Substitutions in an antibody Fv against comitin

The target is the bulb-type lectin domain of comitin from Dictyostelium discoideum.

Target sequence: MELLRQGEHLHSTSRSTLESKCRKYKLIMQNDGNLVLYIGSLKSQSDEYCLWSSASCGKGHGPYRLSMQEDGNLVIYDSRNSAIWASGTMGHGVRGHYSMKLRSSGQIVVYDKYKQILYSSKP

Starting Fv, numbered sequentially along each chain: VH: QITLKESGPTLVKPTQTLTLTCTFSGFSLDDDDLGVSWIRQPPGKALEWLASIYWLDIKGYNPSLKSRLTVTKDTSKNQVVLTMTNMDPVDTATYYCARIEENYFDYWGQGTLVTVSS VL: DIQMTQSPSSLSTSVGDRVTITCRASQDISKFLAWYQQKPGKAPKLLIYDGSVLQSGVASRFSGSGSGTDFTFTISSLQPEDVATYFCQQAKRSSATFGQGTKLEIK

A model of the two together, with the target as the first chain:
């Protein structure tokens, strides 16, 4: 599944991953609080296969969740509901159907209702 | 195998309304990541995006043509319909439907030439 | 609205030559740019998306680079079947806009 729809979550303890449609890229909400984009299988979760991360390792207290919010922000929360990372897209674009996608180009992108791009991770 | 095919009249008189149907197969509009778009190309000129429609009936229109365009879908028939009012000779073009994903057009129909003439 | 300007408008060169076509956006579009090939009488075919990513089934002699406002499309060694018009398209906004095209011919 390559898409996180408005109101959906990834959890560090279960359903923690997205996979690109081409199956080459994996995005993982990790138990250390880091959201990490890897090339290859989940077994290759090492620094040399990391294309991007939220750089939130060790922040807050696990477990963590990644939330695609109704306000347009993509946010990592810790167990106490403290935000430890955000895309910074609250209130951007046209509300109603925000989504986040792991693209087969090896990046994550946040879209508004009309598929305007609000955020990208850069490969 | 993904295919799209445009159907409708090839000759339209000025002021008439054009209605084109895109029939597609190999995918469904049941994923809010996928859409179908209409793009036209006047002879020898650049492509011009007209409209897009997605699963939840979310629609986008070219702002310069919005008052003349309506796009609708029938997901049970895998069809998208474009209606364009008040046709003029400058609207003579090849009209394409295409699948849109990530704002790129990855699969196109063969196109249909629509001539607007008295 | 985002205008896309291509250069050159036409190009004539020899089989085996390196071909370079440029595309400029009127504002920053990050890497969200596509290149299409259109042969006479045919629909466009997507070659490259996100500035540099080859679409599945596209020959490796095609490549793209750039980000921001300036983008380059390259054919490393022109083949006879590459005679076509090439278009760029910005995908930063869902209201897609296209370059005017570059007609590529063989001498």

All structures and binding effects here are computed predictions, not laboratory measurements.

The first mutant is heavy E102->Q in CDR-H3. The glutamate lies against target K101 and R103 and forms salt bridges with both. Predicted affinity decreases sharply, and the parent sequence, meaning the best design so far, stays unchanged. The mutant cannot be placed reliably on the target, but since glutamine is similar in size, the lost charge is the likely cause.

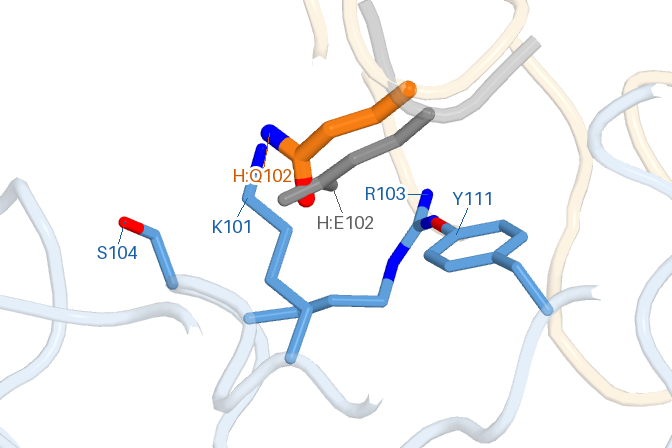
Heavy E102->Q, with the old side chain in gray, the new one in orange, and target K101, R103, S104 and Y111 in blue. In every panel, a dashed line is a polar contact in that particular model; only those that persist from model to model count as bonds in the text.

Next come heavy L56->Q, light Y49->Q and light V53->K together. The leucine rests on target H97, the tyrosine grazes target S104, and the valine sits against target S105. Predicted affinity is about the same, so none is kept. Heavy Q56 hydrogen-bonds to target H97, light Q49 has no lasting contact, and light K53 only brushes target S104. Gains and losses may cancel.

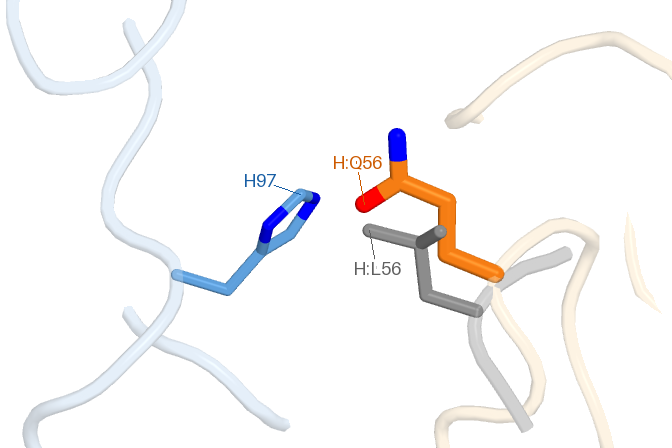
Heavy L56->Q beside target H97.

Heavy E102->D shortens the side chain that bridges target K101 and R103. This mutant is expected to be a stronger binder and becomes the parent sequence. Aspartate keeps both salt bridges and trades a backbone hydrogen bond with target R103 for a hydrogen bond to target Y111. Taken with the glutamine result, this suggests that the site needs a negative charge and fits it better on a shorter side chain.

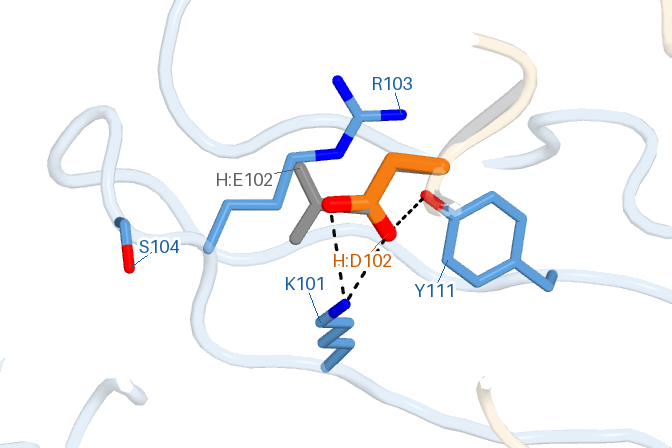
Heavy E102->D among target K101, R103, S104 and Y111.

Light R93->Q replaces a CDR-L3 arginine that only skims target Q116. Predicted affinity hardly moves, and the arginine stays. Glutamine makes the same marginal contact, so the positive charge probably contributes little.

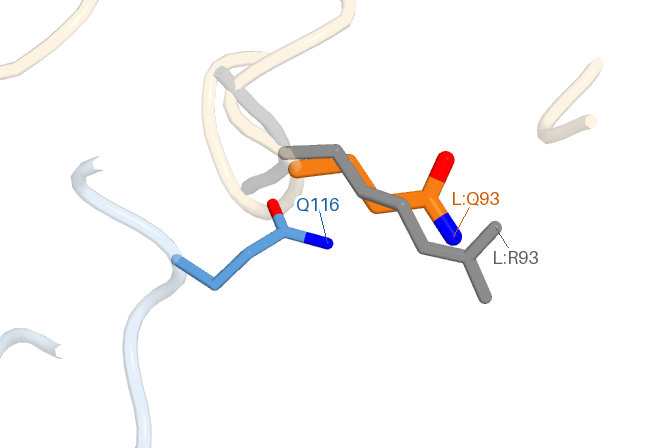
Light R93->Q next to target Q116.

Light R93->S puts a much smaller residue in place of that arginine beside target Q116. No real change in affinity is predicted, and the parent sequence stands. Serine also just reaches target Q116, which suggests that size matters little here too.

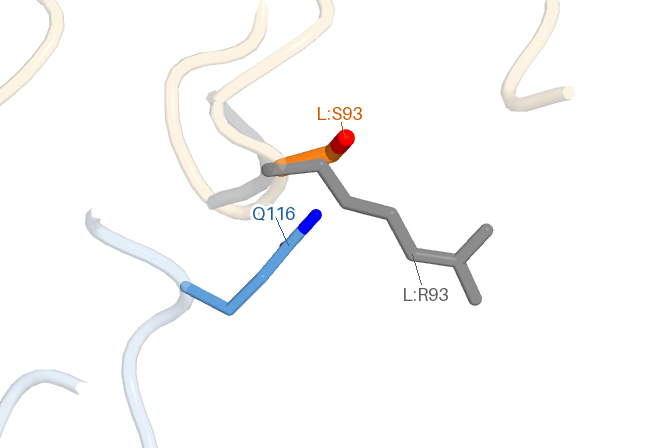
Light R93->S next to target Q116.

Light R93->S is then combined with heavy L34->I and light S94->G. Light R93 and heavy L34 graze target Q116 and K21, respectively, while light S94 hydrogen-bonds to the backbone of target Y114 and leans on target K115. Predicted affinity increases slightly, and all three substitutions are carried forward.

Heavy I34 remains peripheral and light G94 makes only faint contacts, but light S93 now settles against target Q116. Light K92 also gains packing and a main-chain hydrogen bond with target I117. Glycine's flexibility may help CDR-L3 lie along this target loop, although no single substitution can take the credit.

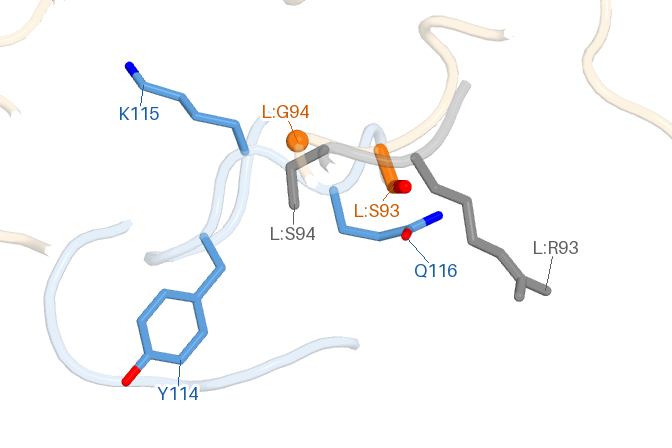
Light S94->G and R93->S with target Y114, K115 and Q116.

Light Y49->Q, now on its own, changes a framework tyrosine in glancing contact with target S105. The mutant is expected to bind about as well as the parent sequence and is set aside. The glutamine only brushes target R103. Light D50 loses its hydrogen bonds to target S105 and Q107, perhaps offset by new packing elsewhere.

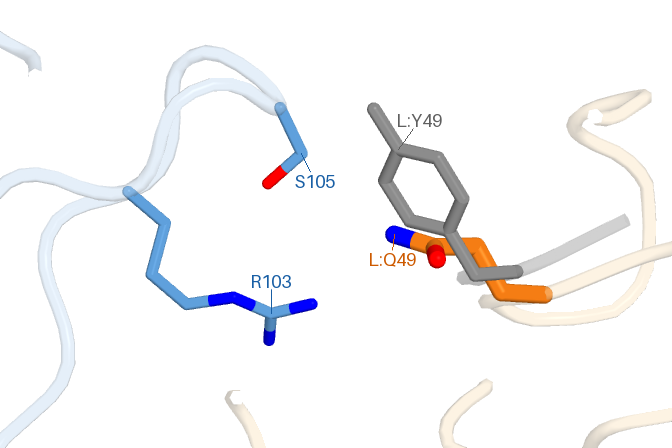
Light Y49->Q near target R103 and S105.

In CDR-L1, light S30->D replaces a serine that scarcely reaches target P123. Predicted affinity stays level, so the serine remains. The aspartate hydrogen-bonds to target S120 and forms a salt bridge with target K122. At the rim of an interface, such bonds may only repay the cost of displacing water.

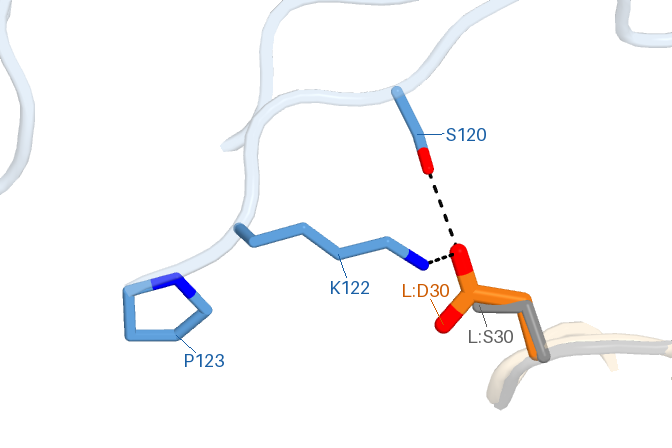
Light S30->D with target S120, K122 and P123.

Another mutant combines heavy I34->W, heavy I58->L and light G94->E. In the parent sequence, heavy I34 grazes target K21, heavy I58 lies against target H97 and Y114, and light G94 skims target Y114 through Q116. The computed affinity is essentially unchanged, and the set is dropped.

The tryptophan rests on target K21, and the leucine keeps target H97 while exchanging target Y114 for K113. The glutamate contacts target Y114 and K115, with a main-chain hydrogen bond to the former. Meanwhile, heavy E101 loses its salt bridge to target K21, so the added bulk seems to trade one contact for another.

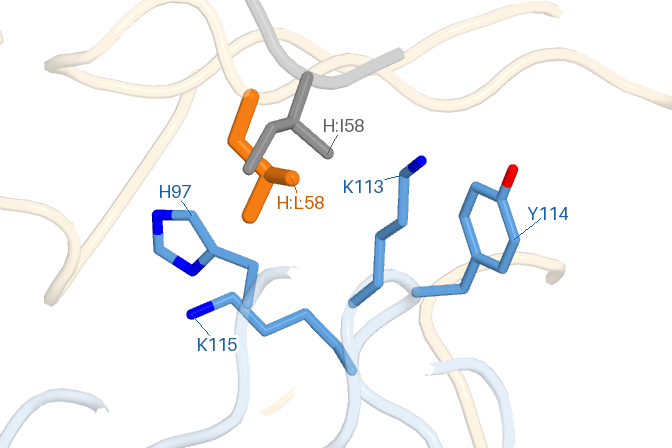
Heavy I58->L with target H97, K113, Y114 and K115.

Light S30->R puts a positive charge where serine just reaches target P123. The result is expected to be neither a stronger nor a weaker binder, and it is not kept. Arginine lies along target P123 and hydrogen-bonds to the backbone of target K122. Both charges now add contacts without benefit, so this position appears to matter little.

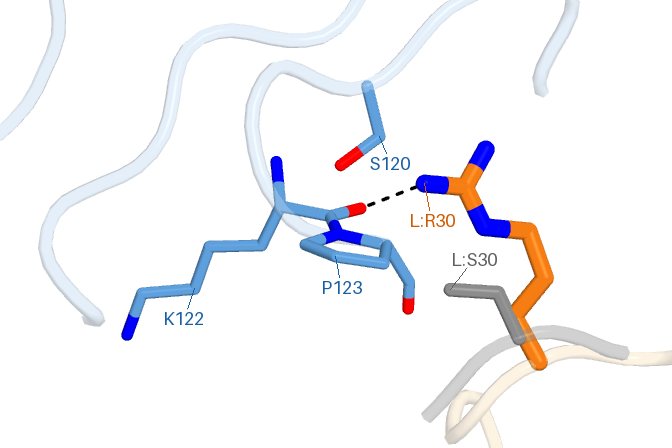
Light S30->R with target S120, K122 and P123.

Heavy I58->F, light K31->R and light K92->L are made together. Heavy I58 contacts target H97 and Y114, light K31 brushes target Q107 and K122, and light K92 both rests on target I117 and pairs with its backbone. A slight decrease in predicted affinity leaves the parent sequence in place.

The phenylalanine sits against target K113, Y114 and K115 but gives up target H97. Light R31 hydrogen-bonds to the backbone of target P123 while bringing its positive charge close to target K122. Light L92 keeps the backbone pairing but loses the packing. The repulsion or either lost contact could be responsible.

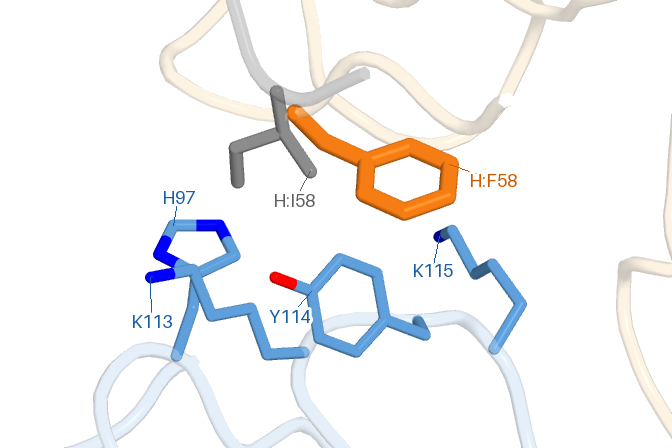
Heavy I58->F with target H97, K113, Y114 and K115.

Light Y49->T removes the aromatic ring that grazes target S105. Predicted affinity holds steady, and the tyrosine is retained. Threonine makes no consistent target contact, which, like the glutamine result, suggests that the ring adds little to the interface.

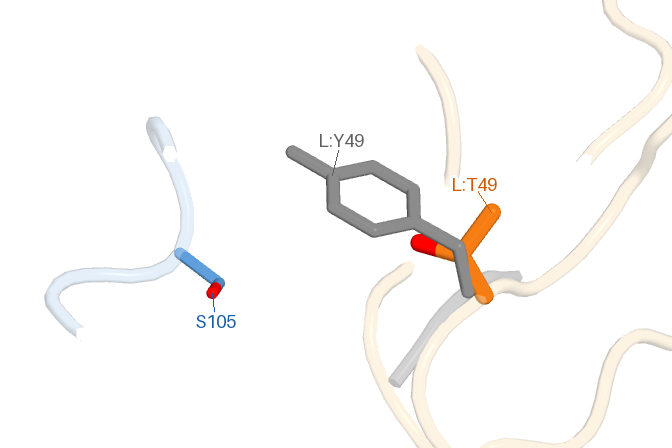
Light Y49->T near target S105.

Light D50->T changes a CDR-L2 aspartate that forms a salt bridge with target R103 and hydrogen bonds with target S105 and Q107. This mutant is expected to be a weaker binder, so the aspartate stays. Threonine touches target S105 and hydrogen-bonds to target R103, as heavy Y104 now does too. These neutral partners apparently cannot replace a carboxylate that both balances the arginine's charge and accepts hydrogen bonds nearby.

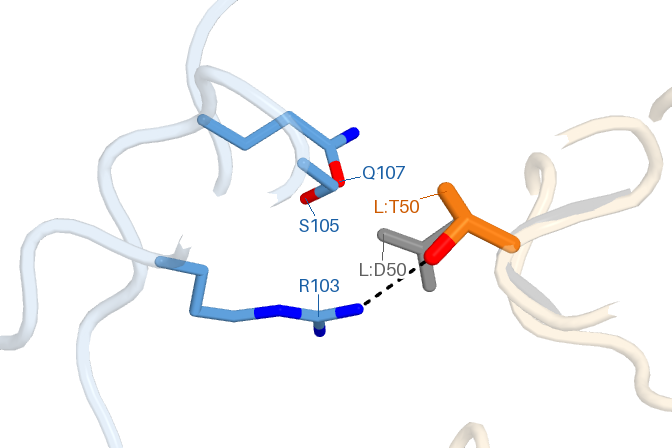
Light D50->T with target R103, S105 and Q107.

Heavy G60->I adds a side chain in CDR-H2, where the glycine has no stable contact with the target. Predicted affinity increases slightly, and the substitution is kept. Isoleucine packs against target Y114, and light G94 gains main-chain hydrogen bonds with target Y114 and K115. The hydrophobic side chain probably covers part of the tyrosine and may steady that target loop against CDR-L3.

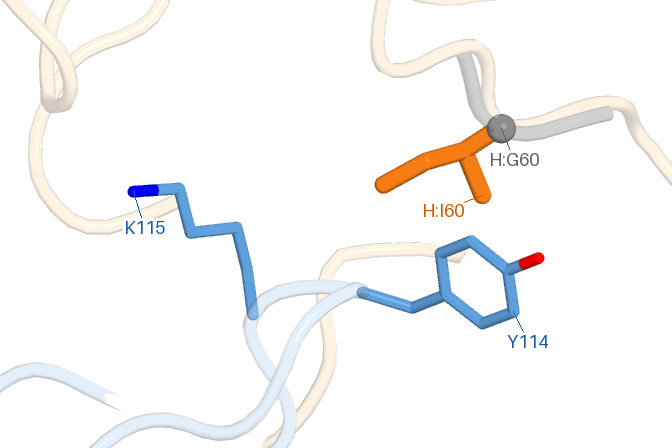
Heavy G60->I beside target Y114 and K115.

The best design overall carries heavy L34->I, G60->I and E102->D with light R93->S and S94->G. It is expected to be a much stronger binder than the starting Fv, and its interface is modelled with confidence.

Final Fv: VH: QITLKESGPTLVKPTQTLTLTCTFSGFSLDDDDIGVSWIRQPPGKALEWLASIYWLDIKIYNPSLKSRLTVTKDTSKNQVVLTMTNMDPVDTATYYCARIEDNYFDYWGQGTLVTVSS VL: DIQMTQSPSSLSTSVGDRVTITCRASQDISKFLAWYQQKPGKAPKLLIYDGSVLQSGVASRFSGSGSGTDFTFTISSLQPEDVATYFCQQAKSGSATFGQGTKLEIK

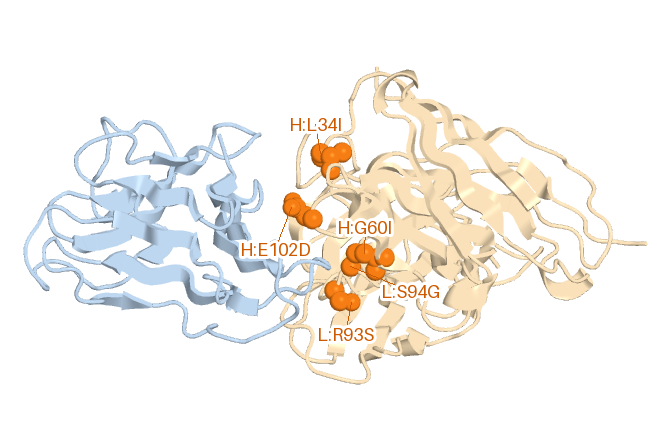
The whole final complex, with the target in pale blue, the Fv in pale orange, and side chains that differ from the start as orange spheres.

Above all, the predictions favor acidic side chains facing target K101 and R103. Heavy position 102 does best with aspartate, which also reaches target Y111, and light D50 gives target R103 another charged partner. Heavy D31, D32, D33 and E101 extend the pairing across target R5, K21 and K101, and light F32 lays an aromatic ring against target R103 and I117, although none of these is varied here.

Along the target loop from K113 to I117, the predictions modestly favor aliphatic packing from heavy I58 and I60, together with a CDR-L3 that pairs backbone to backbone, as in light K92, S93 and G94. Light positions 30 and 49 tolerate the replacements tried but offer no predicted gain. The main thing to avoid is neutralizing heavy 102 or light 50. A milder caution applies to combining an aromatic at heavy 58, arginine at light 31 and leucine at light 92.